The target was the bacterial CRISPR-associated endoribonuclease Cas2: MWILAIYDICEPRRLNRVAKILKDYGYRVQKSKFEIEVSDRSFAELRTRIAGVIEDSVDGVKYIPLCDRCRGKTEIIGLGRYVDPDHEFVIV

The starting binder was an antibody Fv: VH: QVQLVQSGAEVKKPGASVKVSCKAFGYGFDVSKIHWVRQAPGQGLEWVGWIIIVLDNTRYAQKFQGRVTMTRDTSISTAYMELSRLRSDDTAVYYCARLLFLNFDYEISWGQGTMVTVSS VL: DIQMTQSPSSVSASVGDRVTIACQASQYINNKLNWYQQRPGKAPQLLIYKASNLESGVPSRFSGSGSGTDFTLTINSLQPEDFATYYCQQMLISRWTFGGGTKLEIK

Co-folded model of the target and the binder:
Amino acid sequence: MWILAIYDICEPRRLNRVAKILKDYGYRVQKSKFEIEVSDRSFAELRTRIAGVIEDSVDGVKYIPLCDRCRGKTEIIGLGRYVDPDHEFVIV
Amino acid sequence: QVQLVQSGAEVKKPGASVKVSCKAFGYGFDVSKIHWVRQAPGQGLEWVGWIIIVLDNTRYAQKFQGRVTMTRDTSISTAYMELSRLRSDDTAVYYCARLLFLNFDYEISWGQGTMVTVSS
Amino acid sequence: DIQMTQSPSSVSASVGDRVTIACQASQYINNKLNWYQQRPGKAPQLLIYKASNLESGVPSRFSGSGSGTDFTLTINSLQPEDFATYYCQQMLISRWTFGGGTKLEIK
């Protein structure tokens, strides 16, 4: 299943740890947004790993399920980009 | 279903330590979050802390910080809670509770509890 | 911390009665509220999760409602096995906090 992960992490070290975990399951589409492809089991693993590194009194993470039709209807506008630290350019 | 089996009752003196075990049967131990909750006689439920099994990562309630240690042994699917410098107001039933995420839902399963009595 | 205030602390009722238990959170918790049943000498058992969803195997006479800060557990047509203590619990943040409990006694 495909999921859009959106996060707001207040502290830079935790922010980097969240992003590093999400890279095991998908790819960054915007600054604090990943599209991930997971099974039920790998999603349980991901949720548990993220829960262990955030400070949930001040941080937040949202997981939004994406069906294939919804992903296929996604419209991308503009030249805004995010540069992934591991790559020269990113998709926004 | 998932079963959590805890170690037997303990009687301790003030100043001692206790280590309670929680063995998980079934699937999902590695991806579990194990909470520890205690209940003093005739009282409500009080959160002690949690351990994230896959990360070996912990968080403790402030009142137990410095006295509690949570560990796990993945080879035998067992989590532990050790509470040191015991005092009489630590007398309680100590429960482990397993949180397992399932899609956008979750399961919570409870152990049978371990009575810890602290008396002089 | 998110404090959970539960009322009443006890209630006497007869088999067949309808009982309502209230729970209030000190902060907005969306629908991140669980209800537990605890029988004497037993561990708590999950009844309701996300404010209104019945856990598998829980009879339909149990229902939960509410969102934000105010939540209600309702038991329709009480059965003998329903006489227990009930707790609410927030799950918005991982430091779990519980209501003080409501003891449901047979009249």

The site centred on the target helix from D40 to V53, with the following loop (I54 to S57) and neighbouring strand residues M1, I3, Y63 and P65. Target residues carry no prefix, while H: and L: mark the binder's heavy and light chains, each numbered sequentially. All structures and binding effects described here were computed, and none was measured.

At the start, the heavy-chain CDR loops covered the helix, H:F104 lay against I3, F43, Y63 and P65, and H:R59 formed a salt bridge with E55. The light chain met D56 through L:I93 and L:S94.

Once H:I52N was introduced, the predicted interaction strengthened greatly. In CDR-H2, isoleucine had rested against T48, whereas asparagine hydrogen-bonded to that residue's backbone. H:V54 also settled against T48 and R49, and H:D30 gained a salt bridge with R41, although H:F101 lost contact with A44. The small amide probably seated the loop better on the helix. This replacement was carried forward.

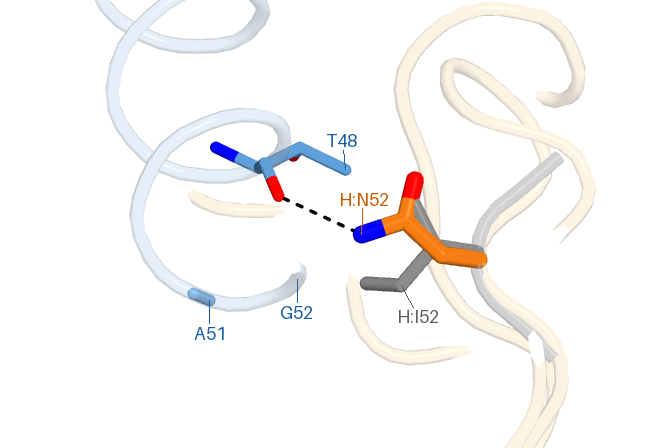
H:I52N beside T48, A51 and G52, with the old side chain gray, the new one orange and target residues blue. Here and below, any dashes link polar atoms that lie close in one sampled model; the description keeps to bonds found in a majority of the models.

The H:L55Y/L:S94E variant, built from the best design so far, was predicted to be a much weaker binder. H:L55 had packed against R49 and G52, and L:S94 had hydrogen-bonded to D56. The variant could not be placed reliably, so its contacts were unknown. A bulky ring against the helix or a carboxylate beside D56 could each have been responsible.

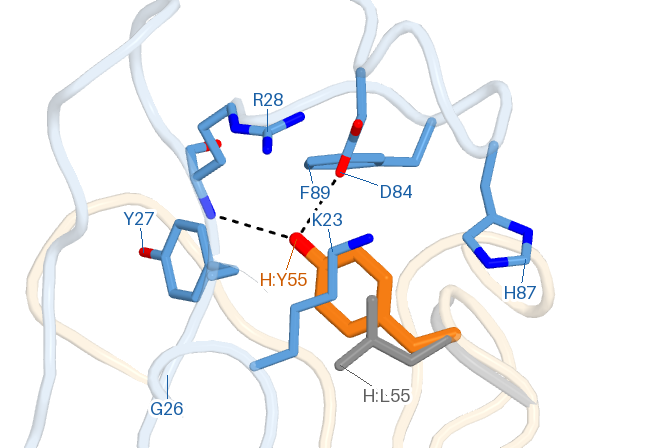
H:L55Y, with the old binder overlaid on the new pose, near target residues including K23, Y27 and R28.

Carrying H:V31I/H:L102V, the binder was expected to attach more firmly. In CDR-H1, the longer isoleucine packed against R41 in place of A44, keeping both the E45 contact and its backbone hydrogen bond to T48. In CDR-H3, valine grazed R47, where leucine had made no lasting contact. Either adjustment may have improved the fit, and both were kept.

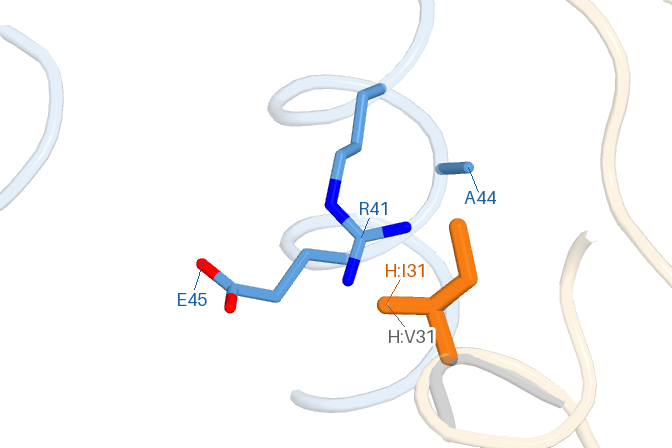
H:V31I with target residues R41, A44 and E45.

For H:L55F/H:F101Q, the prediction was sharply reduced binding. The leucine had covered R49 and G52 and the phenylalanine R47 and T48, and no dependable pose emerged once they were replaced. Added bulk at one position or added polarity at the other may have spoiled the packing along the helix.

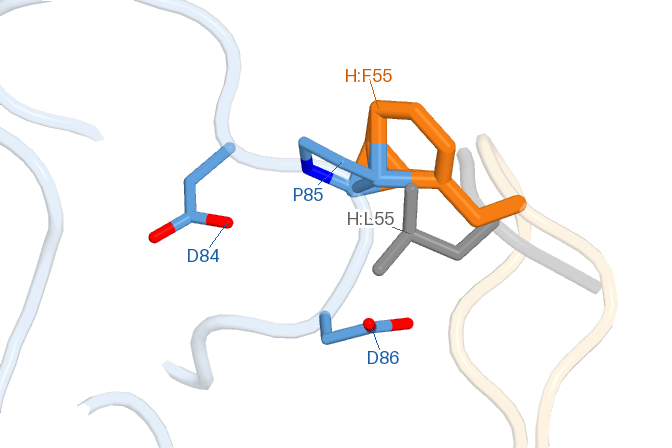
H:L55F, with the old binder overlaid on the new pose, near target residues D84, P85 and D86.

Once H:Y27G/H:R59S was introduced, the modelled interaction weakened greatly. H:Y27 had only brushed R41, but H:R59 had both paired with E55 and hydrogen-bonded to the I54 backbone. The new binding geometry was uncertain. Serine lacks arginine's reach and charge, and glycine may also have loosened CDR-H1.

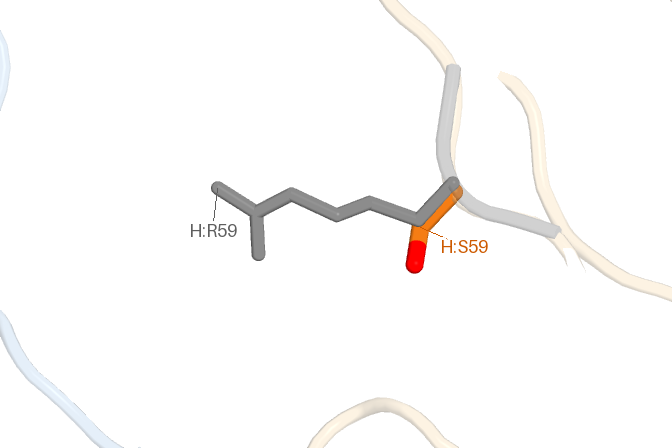
H:R59S, with the old binder overlaid on the new pose and no target residue near enough to draw.

The H:K33I/H:N103Y variant was computed to bind more strongly than the best design so far. Lysine had skimmed T48 and A51, whereas isoleucine packed against T48. Tyrosine preserved the backbone hydrogen bond from H:103 to R47 and added contact with M1, while H:F101 regained A44. More nonpolar packing plausibly explained the gain, though neither replacement was tested alone. Both were carried forward.

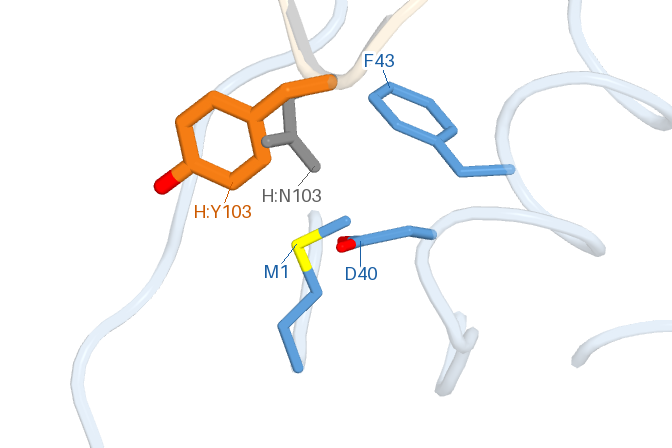
H:N103Y with target residues M1, D40 and F43.

Carrying H:F101Y/L:I93T, the binder was predicted to attach about as firmly as before. Tyrosine retained the phenylalanine's contacts with A44, R47 and T48, though not with A51, and threonine lay against D56 as isoleucine had. The conserved aromatic ring apparently did much the same job. The pair was not adopted.

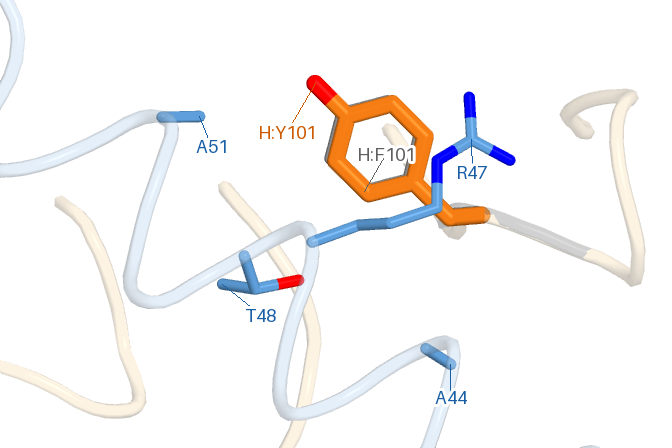
H:F101Y with target residues A44, R47, T48 and A51.

For L:I93W, the prediction was essentially unchanged binding. Tryptophan kept this CDR-L3 position against D56 and extended to S57. Covering more of this polar loop seemed to bring little, and isoleucine stayed.

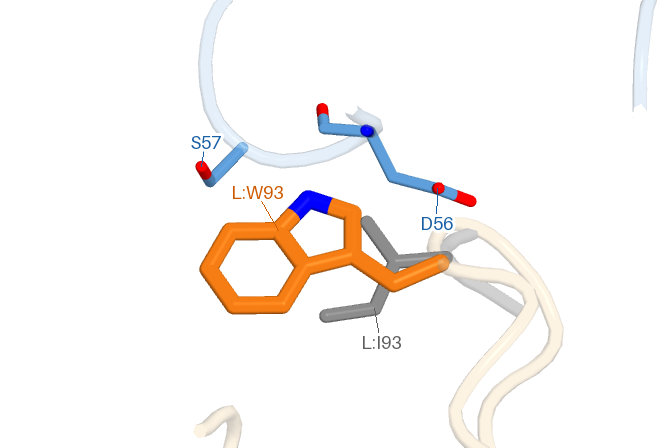
L:I93W with target residues D56 and S57.

Once H:I31Y/H:F104M was introduced, the computed interaction persisted at about the same strength. Methionine touched the same I3, F43, Y63 and P65 as phenylalanine, suggesting that this patch accepted a flexible hydrophobic side chain. Tyrosine at H:31 added A44 to its contacts and H:Y103 reached F43, but the H:D30 salt bridge and the contact of H:F101 with A44 disappeared. Gains and losses may have cancelled, and neither replacement was kept.

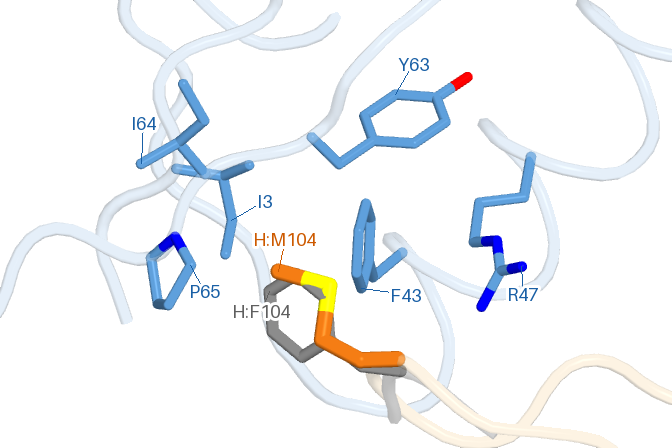
H:F104M with target residues including I3, F43, Y63 and P65.

The H:I33W/H:F101G variant was predicted to be far weaker than the best design so far. Both original residues had packed against T48, with H:F101 also spanning A44, R47 and A51. No trustworthy pose was obtained. Glycine presumably removed a broad contact surface, while tryptophan may have been too large for the space beside T48.

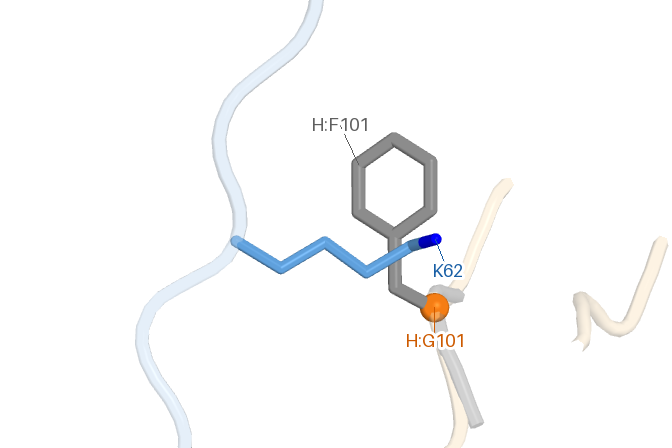
H:F101G, with the old binder overlaid on the new pose, near target residue K62.

Carrying H:N52Y/H:Y103I, the binder was expected to attach much less firmly. Tyrosine at H:52 spread over T48, A51 and G52 but gave up the hydrogen bond to the T48 backbone. H:V54 lost its packing and H:R59 its bond to I54, as though the ring had displaced CDR-H2. Isoleucine at H:103 kept the backbone bond to R47 but exchanged M1 for the charged D40, which may have added to the cost.

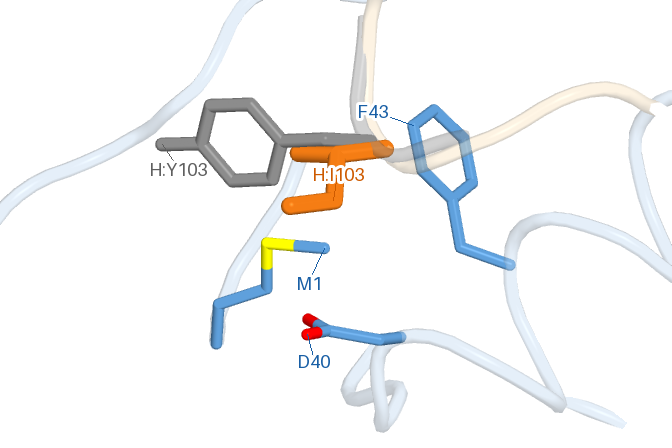
H:Y103I with target residues M1, D40 and F43.

For L:I93T alone, the prediction was no appreciable effect on binding. Threonine packed against D56 just as isoleucine did and was not adopted. Together with the tryptophan variant, this suggested a position tolerant of both size and some polarity.

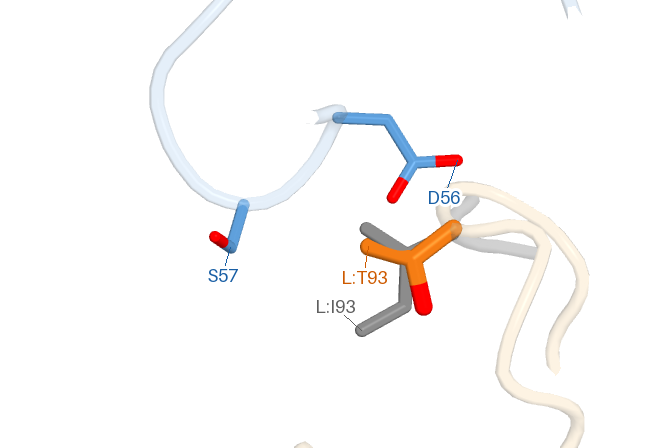
L:I93T with target residues D56 and S57.

Once H:D30W/H:R59S was introduced, the predicted interaction weakened. Neither new side chain held a stable contact, so the salt bridges to R41 and E55 and the hydrogen bond to I54 were lost. H:I31 also parted from R41. The charge pairs probably secured opposite ends of the site, although their separate contributions remained unresolved.

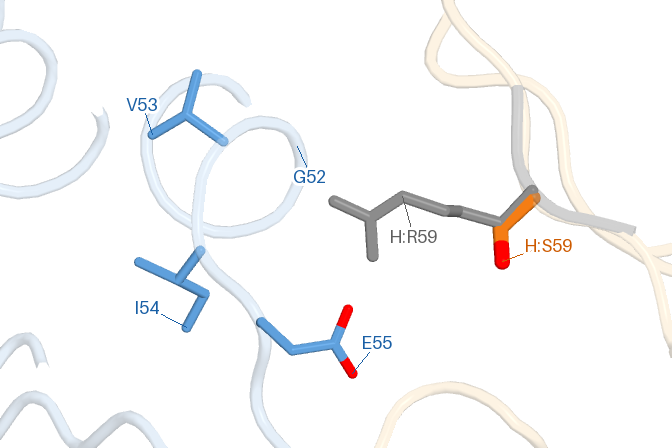
H:R59S with target residues G52, V53, I54 and E55.

The H:S32R/H:R59Y variant, made from the best design so far, was modelled as a much weaker binder. H:S32 had lightly touched T48, and H:R59 had engaged I54 and E55. Without a credible new pose, the cause was uncertain. Arginine may have crowded CDR-H1, and tyrosine could not supply a positive charge for E55.

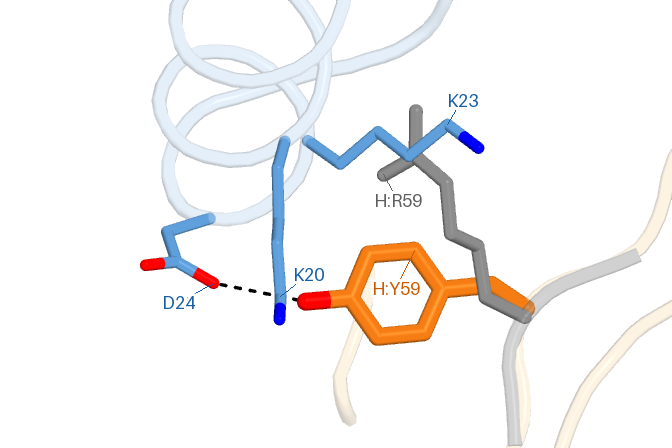
H:R59Y, with the old binder overlaid on the new pose, near target residues K20, K23 and D24.

Carrying H:N52S/L:S94D, the binder was predicted to attach far less firmly. The shorter serine made only glancing contact with T48 and no longer bonded to its backbone. Aspartate at L:94 kept the backbone hydrogen bond to D56 but lost the side-chain one and brought two negative charges together. Both the missing bonds and the repulsion probably contributed.

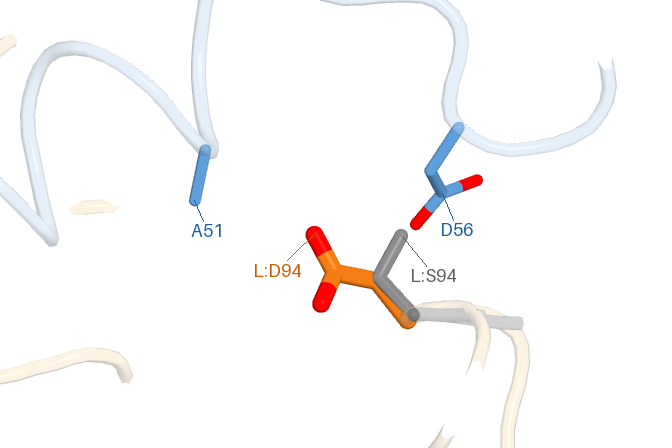
L:S94D with target residues A51 and D56.

The best design overall combined H:V31I/H:K33I/H:I52N/H:L102V/H:N103Y. It had a confidently modelled interface and was predicted to bind far better than the start. Its sequence was: VH: QVQLVQSGAEVKKPGASVKVSCKAFGYGFDISIIHWVRQAPGQGLEWVGWINIVLDNTRYAQKFQGRVTMTRDTSISTAYMELSRLRSDDTAVYYCARLLFVYFDYEISWGQGTMVTVSS VL: DIQMTQSPSSVSASVGDRVTIACQASQYINNKLNWYQQRPGKAPQLLIYKASNLESGVPSRFSGSGSGTDFTLTINSLQPEDFATYYCQQMLISRWTFGGGTKLEIK

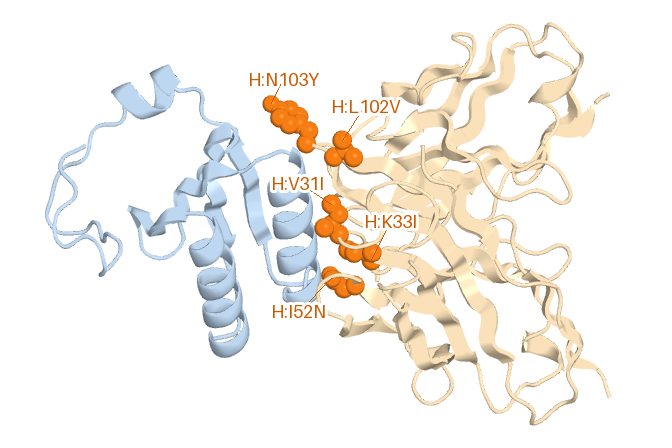
The whole final complex, with the target pale blue, the binder pale orange and side chains differing from the start as orange spheres.

Against this face of Cas2, the predictions favored close packing along the helix, held in register by polar contacts. The clearest preference was for asparagine at H:52, bonded to the T48 backbone, which was the only gain traced to a single replacement. Around it, the favored design placed aliphatic side chains at H:31, H:33, H:54 and H:55, an aromatic ring at H:101, tyrosine at H:103 against M1, and a hydrophobic residue at H:104 on the I3, F43, Y63 and P65 patch. At the edges, it matched R41 with H:D30, E55 with H:R59, and D56 with a neutral hydrogen-bonding serine at L:94. L:93 tolerated isoleucine, threonine or tryptophan.

The warnings all came from paired replacements and were therefore less certain for any one position. The predictions disfavored variants that put tyrosine or serine at H:52, aromatic rings at H:55, arginine at H:32 or tryptophan at H:33, as well as those that removed the ring from H:101, took the positive charge from H:59, or set an acidic residue at L:94 beside D56.